Researcher: A phenylalanine beside a tryptophan, on a strand, marks the site on this target, a YgiT-type zinc finger domain-containing protein from unclassified Spirochaetota.

The target sequence is MNIKQCPLCHNEVILGTALFSAELGEGVLIVKNVPATICPVCGEKWFDHETMIKLEAVADNARSRHALIEVVAFDAA

The starting binder, a nanobody, is DVQLVESGGGLVQAGGSLGLSCAASGTTSSRNIMGWYRQAPGKQREMVATSNHRGRTYYADSAKGRFTISRDNAKNTVYLQMNSLKPEDTAVYYCNYVPRFGYYYYGEYWGQGTQVTVSS

Predicted structure:
Amino acid sequence: MNIKQCPLCHNEVILGTALFSAELGEGVLIVKNVPATICPVCGEKWFDHETMIKLEAVADNARSRHALIEVVAFDAA
Amino acid sequence: DVQLVESGGGLVQAGGSLGLSCAASGTTSSRNIMGWYRQAPGKQREMVATSNHRGRTYYADSAKGRFTISRDNAKNTVYLQMNSLKPEDTAVYYCNYVPRFGYYYYGEYWGQGTQVTVSS
């Protein structure tokens, strides 16, 4: 991402990892170690487009299997 | 995908005013951040002003008191009114759009930029 300062609080952002959570209708998906740009002051998190596409794919797969609770690690490849 | 259409740049005398606008179209979200950044030759791109969908704003110190950011959420459009322009305001001004879905911001979108030149 080209953003170097948080657009909300203007502090310098950092590159790190975040936990992603989403409801899957009746189930819950948690994806660990997701690459993110993070504001260390306000806690807001940004995912780039490639990361977003991968997260959507993980969620779609878990939903199609009717997973009730699924916890996986993010696959950067 | 989101497309950003910028307008309003140009040449103006020092002390003058310009208004910039930027409209977002495509896969937009109701919760988002729009803003204006600028880049002068040989310098890094810097944040000028930002506004979220609820009207929370930020201004860089160099813009405070002279520039006003505003939005029309119905049109997904952000504006920057620049008054009391100085030669040091000369730069390419870029519109920025950052959508939010759920609890997270996804991606970043940039306009192609519009040149603002302030002559002495």
């Amino acid at each position: 991402m080209n953003i170097k300062q948080c657009p909300l609080c203007h502090n310098e952002v950092i590159l790190g990892t975040a936990l992603f959570s989403a409801e899957l209708g009746e189930g819950v998906l948690i994806v660990k170690n997701v690459p993110a740009t993070i504001c260390p002051v306000c806690g807001e998190k940004w995912f780039d487009h490639e990361t977003m596409i991968k997260l959507e794919a993980v969620a779609d797969n878990a939903r199609s299997r009717h997973a009730l609770i699924e916890v996986v690690a993010f696959d950067a490849a | 995908d989101v497309q950003l259409v910028e307008s309003g740049g140009g040449l103006v005398q020092a002390g003058g005013s310009l208004g910039l606008s930027c409209a977002a179209s495509g896969t937009t979200s109701s919760r988002n951040i729009m803003g204006w950044y600028r880049q002068a030759p040989g310098k890094q791109r810097e944040m000028v002003a930002t506004s979220n969908h609820r009207g929370r704003t930020y201004y860089a110190d160099s813009a405070k008191g002279r520039f006003t950011i505003s939005r029309d959420n119905a049109k997904n459009t952000v504006y920057l009114q620049m008054n009391s322009l100085k030669p040091e305001d000369t730069a390419v001004y870029y519109c920025n759009y950052v959508p939010r879905f759920g609890y997270y911001y996804y991606g970043e979108y940039w306009g192609q930029g519009t040149q603002v030149t302030v002559s002495s």

How do they meet?

Modeller: Every structure and outcome here is predicted, not measured. Numbering is sequential along each chain, with no antibody scheme. The binder's CDR3 pairs backbone to backbone with target Lys45 and Phe47, on either side of Trp46. CDR1 and CDR2 meet the target loop at Pro7 and Leu8, while the binder's framework Met47 rests against target His10.

Researcher: The first step changes binder Tyr104 to Ala, Tyr105 to Ser and Tyr106 to Thr. How does it fare against the start?

Modeller: About equally in the prediction, so the start stays. These CDR3 tyrosines cover target residues including Phe20, Trp46, Phe47 and Met52, and their small replacements give that up. The pose shifts, and CDR2 gains hydrogen bonds to target Glu44 and the Cys42 backbone, which may compensate.

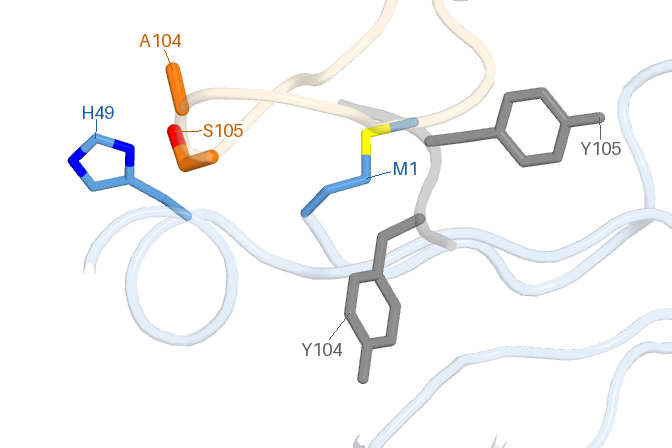
Tyr105 to Ser and Tyr104 to Ala near target Met1 and His49, with the old binder laid onto the new pose, old side chains gray, new ones orange and target residues blue. Only one of the repeated predictions is pictured each time, with dashes for its possible hydrogen bonds; only those that persist from model to model count as bonds in the text.

Researcher: Would Glu108 to Asp be preferred?

Modeller: No, neither is predicted to bind better, and Glu stays. In CDR3, Glu108 lies against target Met1 and Asn2, whereas the shorter Asp keeps the charge but only grazes Met1.

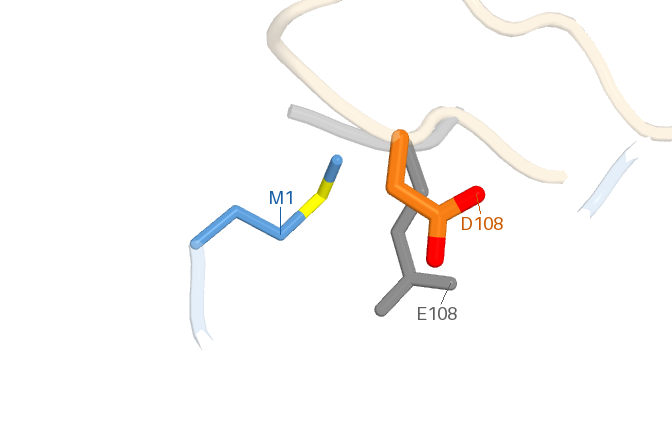
Glu108 to Asp near target Met1, with the old binder laid onto the new pose.

Researcher: Does binding get worse or better with Thr50 to Ile?

Modeller: Better, the prediction says, and the edit is kept. This CDR2 residue trades a hydrogen bond to the backbone of target Pro7 for packing against that proline, whose nonpolar ring plausibly suits Ile.

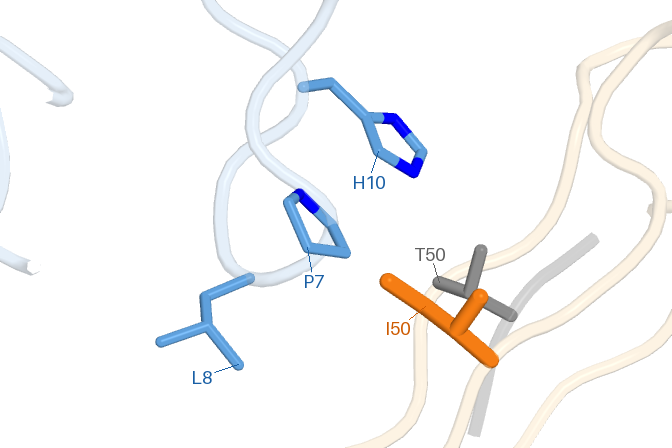
Thr50 to Ile beside target Pro7, Leu8 and His10.

Researcher: Is Tyr106 to Phe an improvement over the best design so far?

Modeller: Yes, a predicted improvement, and it carries forward. The ring keeps target Phe47 and Met52 and adds Phe20. Removing the hydroxyl probably helps it settle into this hydrophobic patch. Binder Asn52 also gains a hydrogen bond to the target's Pro7 backbone.

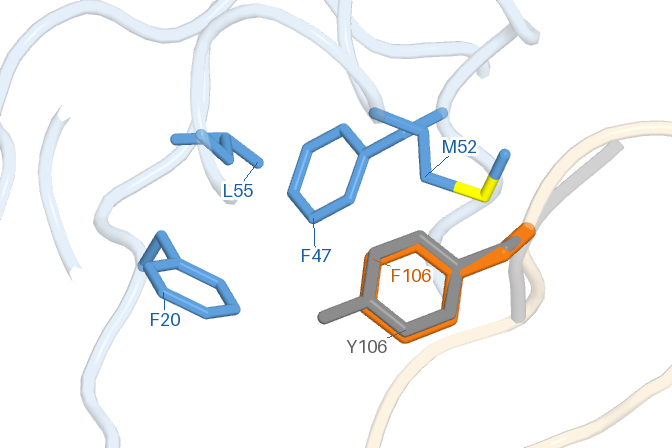
Tyr106 to Phe among target Phe20, Phe47, Met52 and Leu55.

Researcher: Say whether Val98 to Thr raises binding.

Modeller: It doesn't; it lowers predicted binding, so Val stays. Either residue at this CDR3 position just brushes target Trp46. Binder Asn52 loses its bond to target Pro7, but the local contacts don't explain the drop.

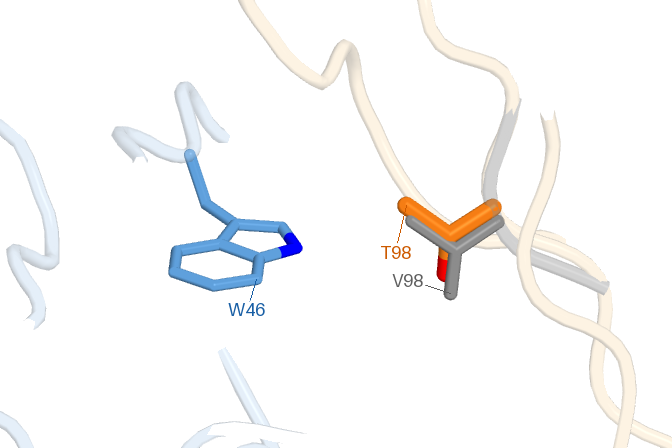
Val98 to Thr beside target Trp46.

Researcher: If built, would Glu108 to Val beat the best design so far?

Modeller: Probably not; it is predicted to fall far short. Here Glu108 touches target Met1 and hydrogen-bonds through its backbone to target His49. With Val, the binder cannot be placed reliably. Branching close to the backbone may disturb the loop.

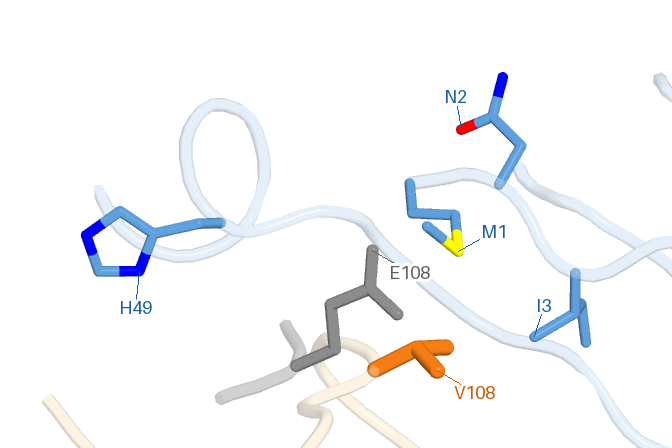
Glu108 to Val near target Met1, Asn2, Ile3 and His49.

Researcher: How does Gly107 to Asp fare?

Modeller: Far worse in the prediction, and it is dropped. Gly107 in CDR3 pairs its backbone with that of target Phe47, and Asp leaves no dependable pose. Such a close approach may leave little room for a side chain.

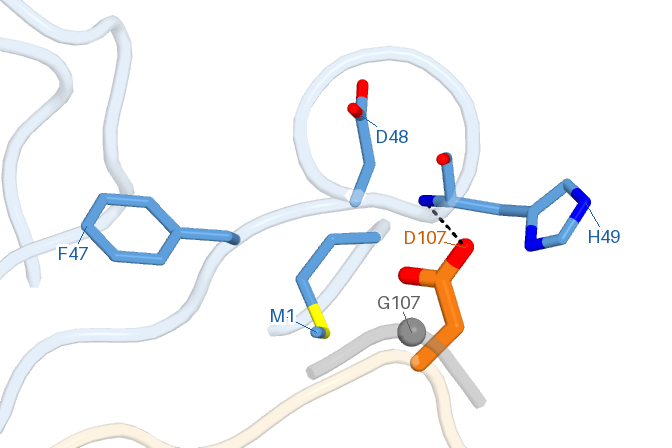
Gly107 to Asp near target Phe47, Asp48 and His49.

Researcher: Would Tyr105 to Ala be preferred?

Modeller: No, the best design so far is predicted to bind far better. Tyr105 lies against target Glu44 and Trp46 while its backbone pairs with Lys45 and Phe47. With Ala, the docking becomes uncertain, suggesting that the ring supports this pairing. The first step tolerates its loss, but with other edits and a different pose.

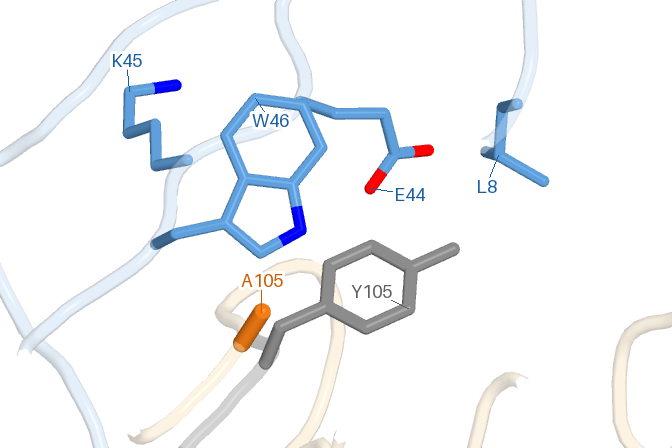
Tyr105 to Ala near target Leu8, Glu44, Lys45 and Trp46.

Researcher: Does Asn52 to Ala make binding worse or better?

Modeller: Most likely neither, as modelled, so Asn stays. This CDR2 residue loses its bond to the target's Pro7 backbone and most of its contact with Leu8, so those interactions seem dispensable.

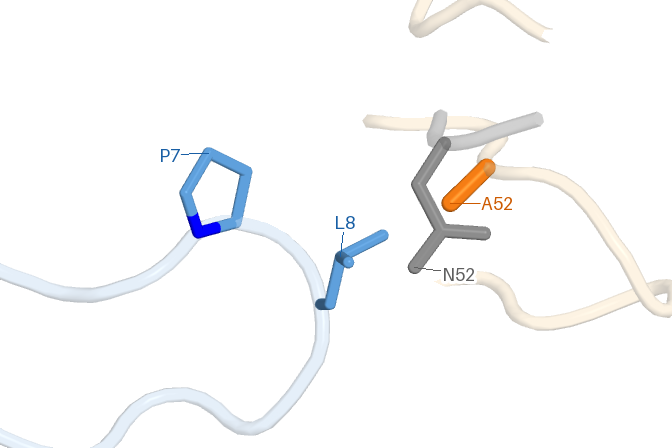
Asn52 to Ala beside target Pro7 and Leu8.

Researcher: Is combining Ile50 to Phe, Tyr58 to Leu and Glu108 to Gln an improvement?

Modeller: No, it is a predicted setback, and none is kept. Phe50 still meets target Pro7. In CDR2, Leu58 adds target Cys9 but loses the tyrosine's packing and hydrogen bond with Leu8. Gln108 bonds to the target's Met1 backbone instead of His49, and binder Asn52 loses its bond to target Pro7. No single edit can be blamed.

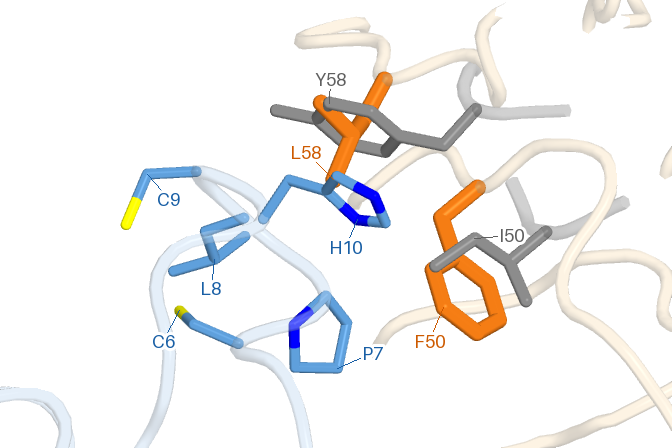
Tyr58 to Leu and Ile50 to Phe along target Cys6 through His10.

Researcher: Say whether Gly107 to Arg raises binding.

Modeller: It doesn't; predicted binding falls steeply, and Gly stays. Where glycine pairs with target Phe47, Arg yields no trustworthy placement. Since both charges do badly, bulk or backbone geometry is the likelier cause.

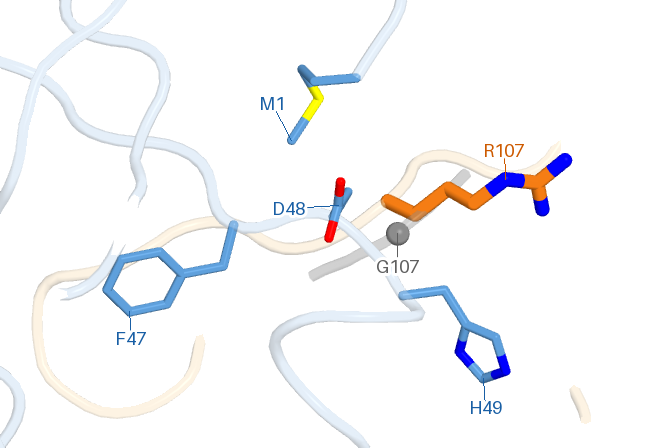
Gly107 to Arg near target Phe47, Asp48 and His49.

Researcher: Would a variant with Ile50 to Thr, Tyr58 to Leu and Val98 to Thr beat the best design so far?

Modeller: Most likely yes, by the prediction, and all three carry forward. Thr50 both touches target Pro7 and bonds to its backbone. Leu58 gives up target Pro7 and the bond to Leu8, lying instead along Leu8, Cys9 and His10. Thr98 still only skims target Trp46.

Elsewhere, binder Ile33 gains contact with target Leu8, binder Met47 meets target His10, and binder Arg56 bonds to the target's Leu8 backbone, while binder Asn52 lets go. Leu58 and Thr98 each appear in an earlier losing step, so the gain may depend on this face resettling as a whole.

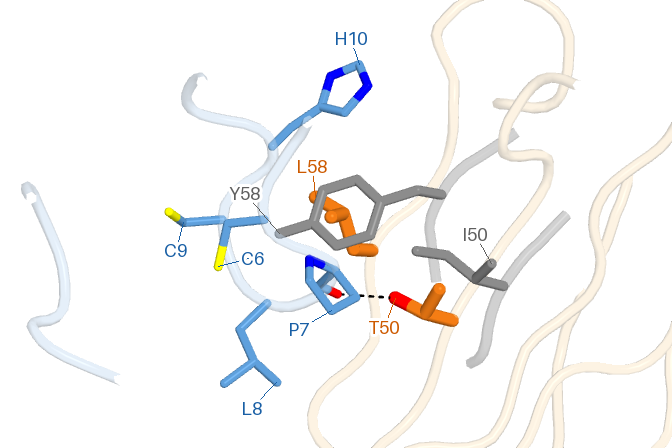
Tyr58 to Leu and Ile50 to Thr along target Cys6 through His10.

Researcher: How do Arg56 to Tyr, Leu58 to Ile and Phe106 to Tyr fare together?

Modeller: Far worse, as computed, and all are dropped. Beforehand, Arg56 and Leu58 hold the target loop around Leu8, and Phe106 occupies the hydrophobic patch. Afterward, no reliable pose emerges. The restored hydroxyl at 106 may contribute, but this step cannot separate the edits.

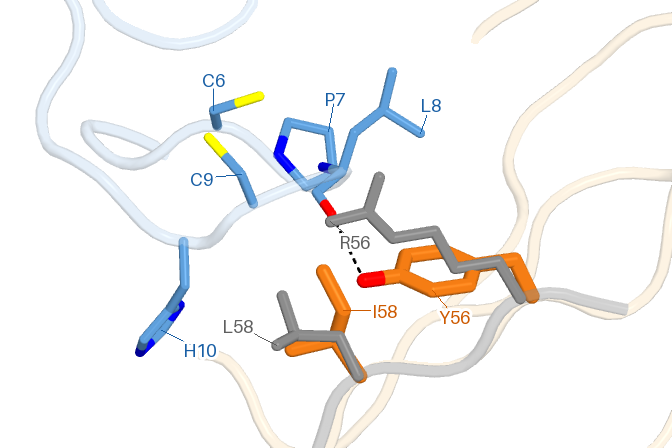
Leu58 to Ile and Arg56 to Tyr along target Cys6 through His10.

Researcher: Would Thr28 to Ile, Leu58 to Tyr and Gly107 to Asp together be preferred?

Modeller: No, the best design so far is expected to bind far better. Thr28 in CDR1 has no lasting target contact, whereas Leu58 meets the target's loop and Gly107 its strand. The variant has no convincing placement. Asp107 is the natural suspect, given its effect alone.

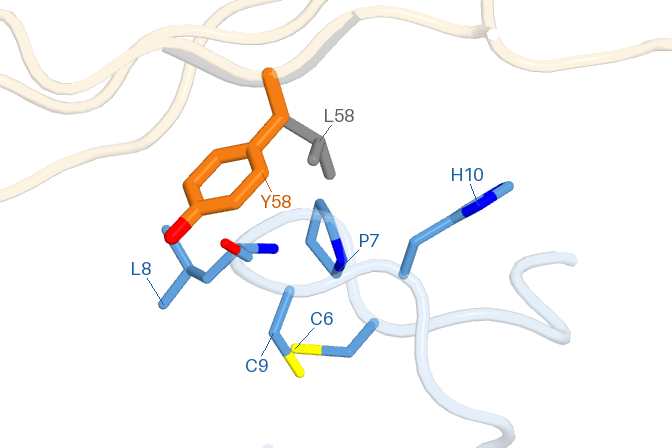
Leu58 to Tyr along target Cys6 through His10, with the variant laid onto the earlier design's pose.

Researcher: Does binding get worse or better with Glu108 to Tyr?

Modeller: Better, as predicted, and Tyr is kept. It retains contact with target Met1 and Ile3 but loses hydrogen bonds to Asn2 and His49. A broad ring may cover those nonpolar side chains in a way that short, branched Val cannot. Binder Thr98 gains a hydrogen bond to target Trp46. The improvement comes even though binder Arg100 loses its salt bridge to target Glu44, and binder Leu58 and Tyr105 leave target Leu8.

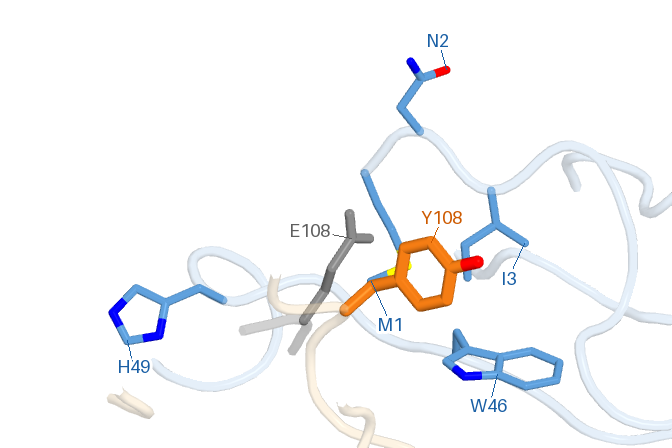
Glu108 to Tyr near target Met1, Ile3, Trp46 and His49.

Researcher: Is Tyr104 to Ile an improvement?

Modeller: No, it is a large predicted setback, so Tyr stays. Tyr104 bonds to the backbone of target Leu19 and Ser21 and rests on Phe20, Lys45 and Phe47. Ile keeps the latter two and adds Trp46, but loses Phe20 and those bonds. Regained binder contacts with target Glu44 and His49 don't compensate, suggesting that this pose needs tyrosine's reach and hydroxyl.

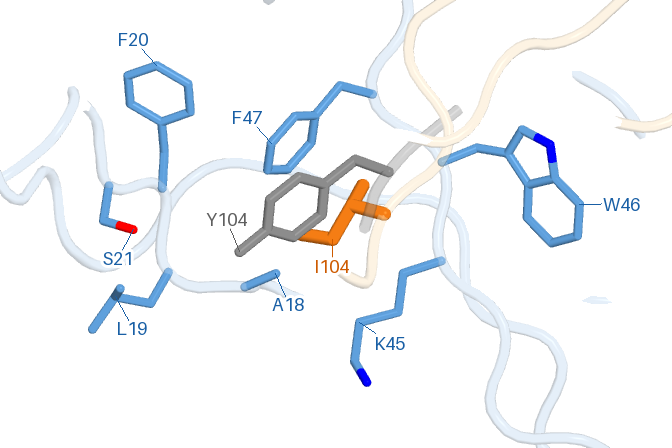
Tyr104 to Ile near target Leu19, Phe20, Ser21, Lys45 and Phe47.

Researcher: Say whether Phe106 to Ile raises binding.

Modeller: It doesn't; it lowers computed binding, and Phe stays. Ile holds target Met52 but loses Phe20 and Phe47. Hydrophobicity alone seems insufficient where a flat ring can reach the target's aromatics.

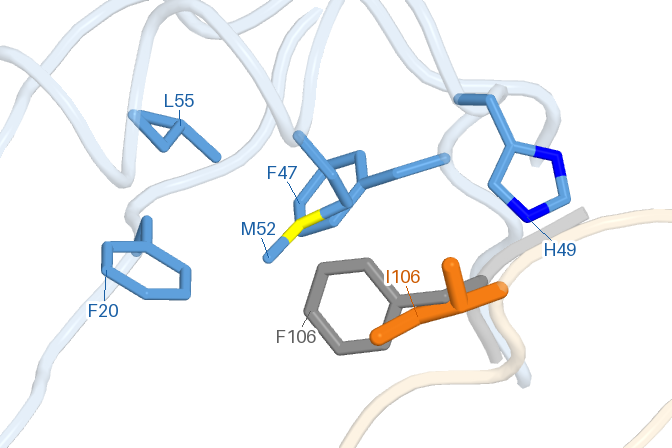
Phe106 to Ile among target Phe20, Phe47, Met52 and Leu55.

Researcher: If built on the current design, would Gly107 to Asp beat it?

Modeller: Probably not; it is predicted to fall far short. This time Asp keeps the backbone pairing with target Phe47, and adds packing and a hydrogen bond with His49. Those contacts don't explain the loss, though backbone strain might.

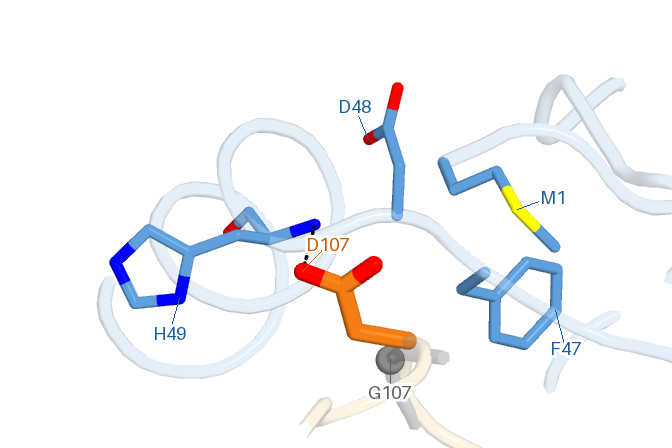
Gly107 to Asp near target Met1, Phe47, Asp48 and His49.

Researcher: How does Gly107 to Arg fare on that same design?

Modeller: Far worse in the prediction, so Gly stays. The pairing with target Phe47 gives way to an uncertain pose, again suggesting that a side chain fits poorly here.

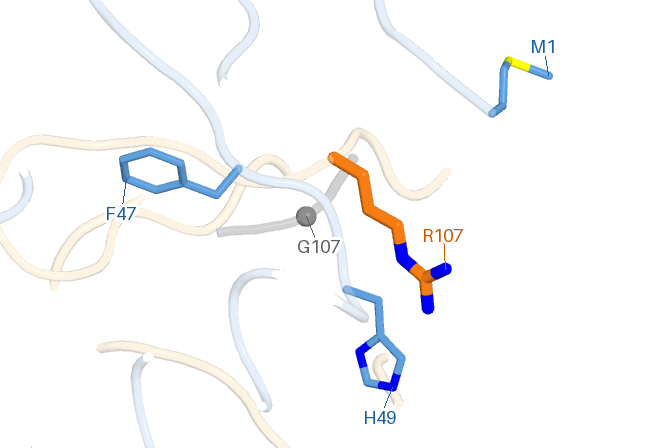
Gly107 to Arg near target Met1, Phe47 and His49.

Researcher: Which design is best overall?

Modeller: The one carrying Tyr58 to Leu, Val98 to Thr, Tyr106 to Phe and Glu108 to Tyr, with position 50 back at Thr. It is predicted to bind far better than the start, with a confidently modelled interface.

Its sequence is DVQLVESGGGLVQAGGSLGLSCAASGTTSSRNIMGWYRQAPGKQREMVATSNHRGRTLYADSAKGRFTISRDNAKNTVYLQMNSLKPEDTAVYYCNYTPRFGYYYFGYYWGQGTQVTVSS

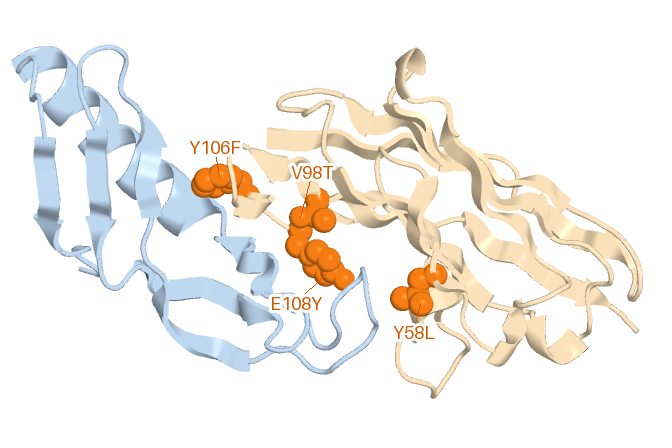
The final complex, with the target pale blue, the binder pale orange and side chains that differ from the start as orange spheres.

Researcher: What does this target want from a binder?

Modeller: The predictions favor a CDR3 that pairs with the target strand at Lys45 and Phe47, using glycine at 107 with aromatics around it. Binder Tyr104 reaches the backbone of target Leu19 and Ser21, and binder Tyr105 covers target Glu44 and Trp46. Phe at 106 suits target Phe20, Phe47 and Met52, while Tyr at 108 suits target Met1 and Ile3.

On the target loop from Pro7 to His10, they favor nonpolar packing plus hydrogen bonds to its backbone, supplied by binder Ile33, Met47, Thr50, Arg56 and Leu58. Binder Thr50, Leu58 and Thr98 are supported only as a combination. In this pose, the predictions argue against Asp or Arg at 107, Val at 108, and trading the rings at 104, 105 or 106 for smaller aliphatic side chains.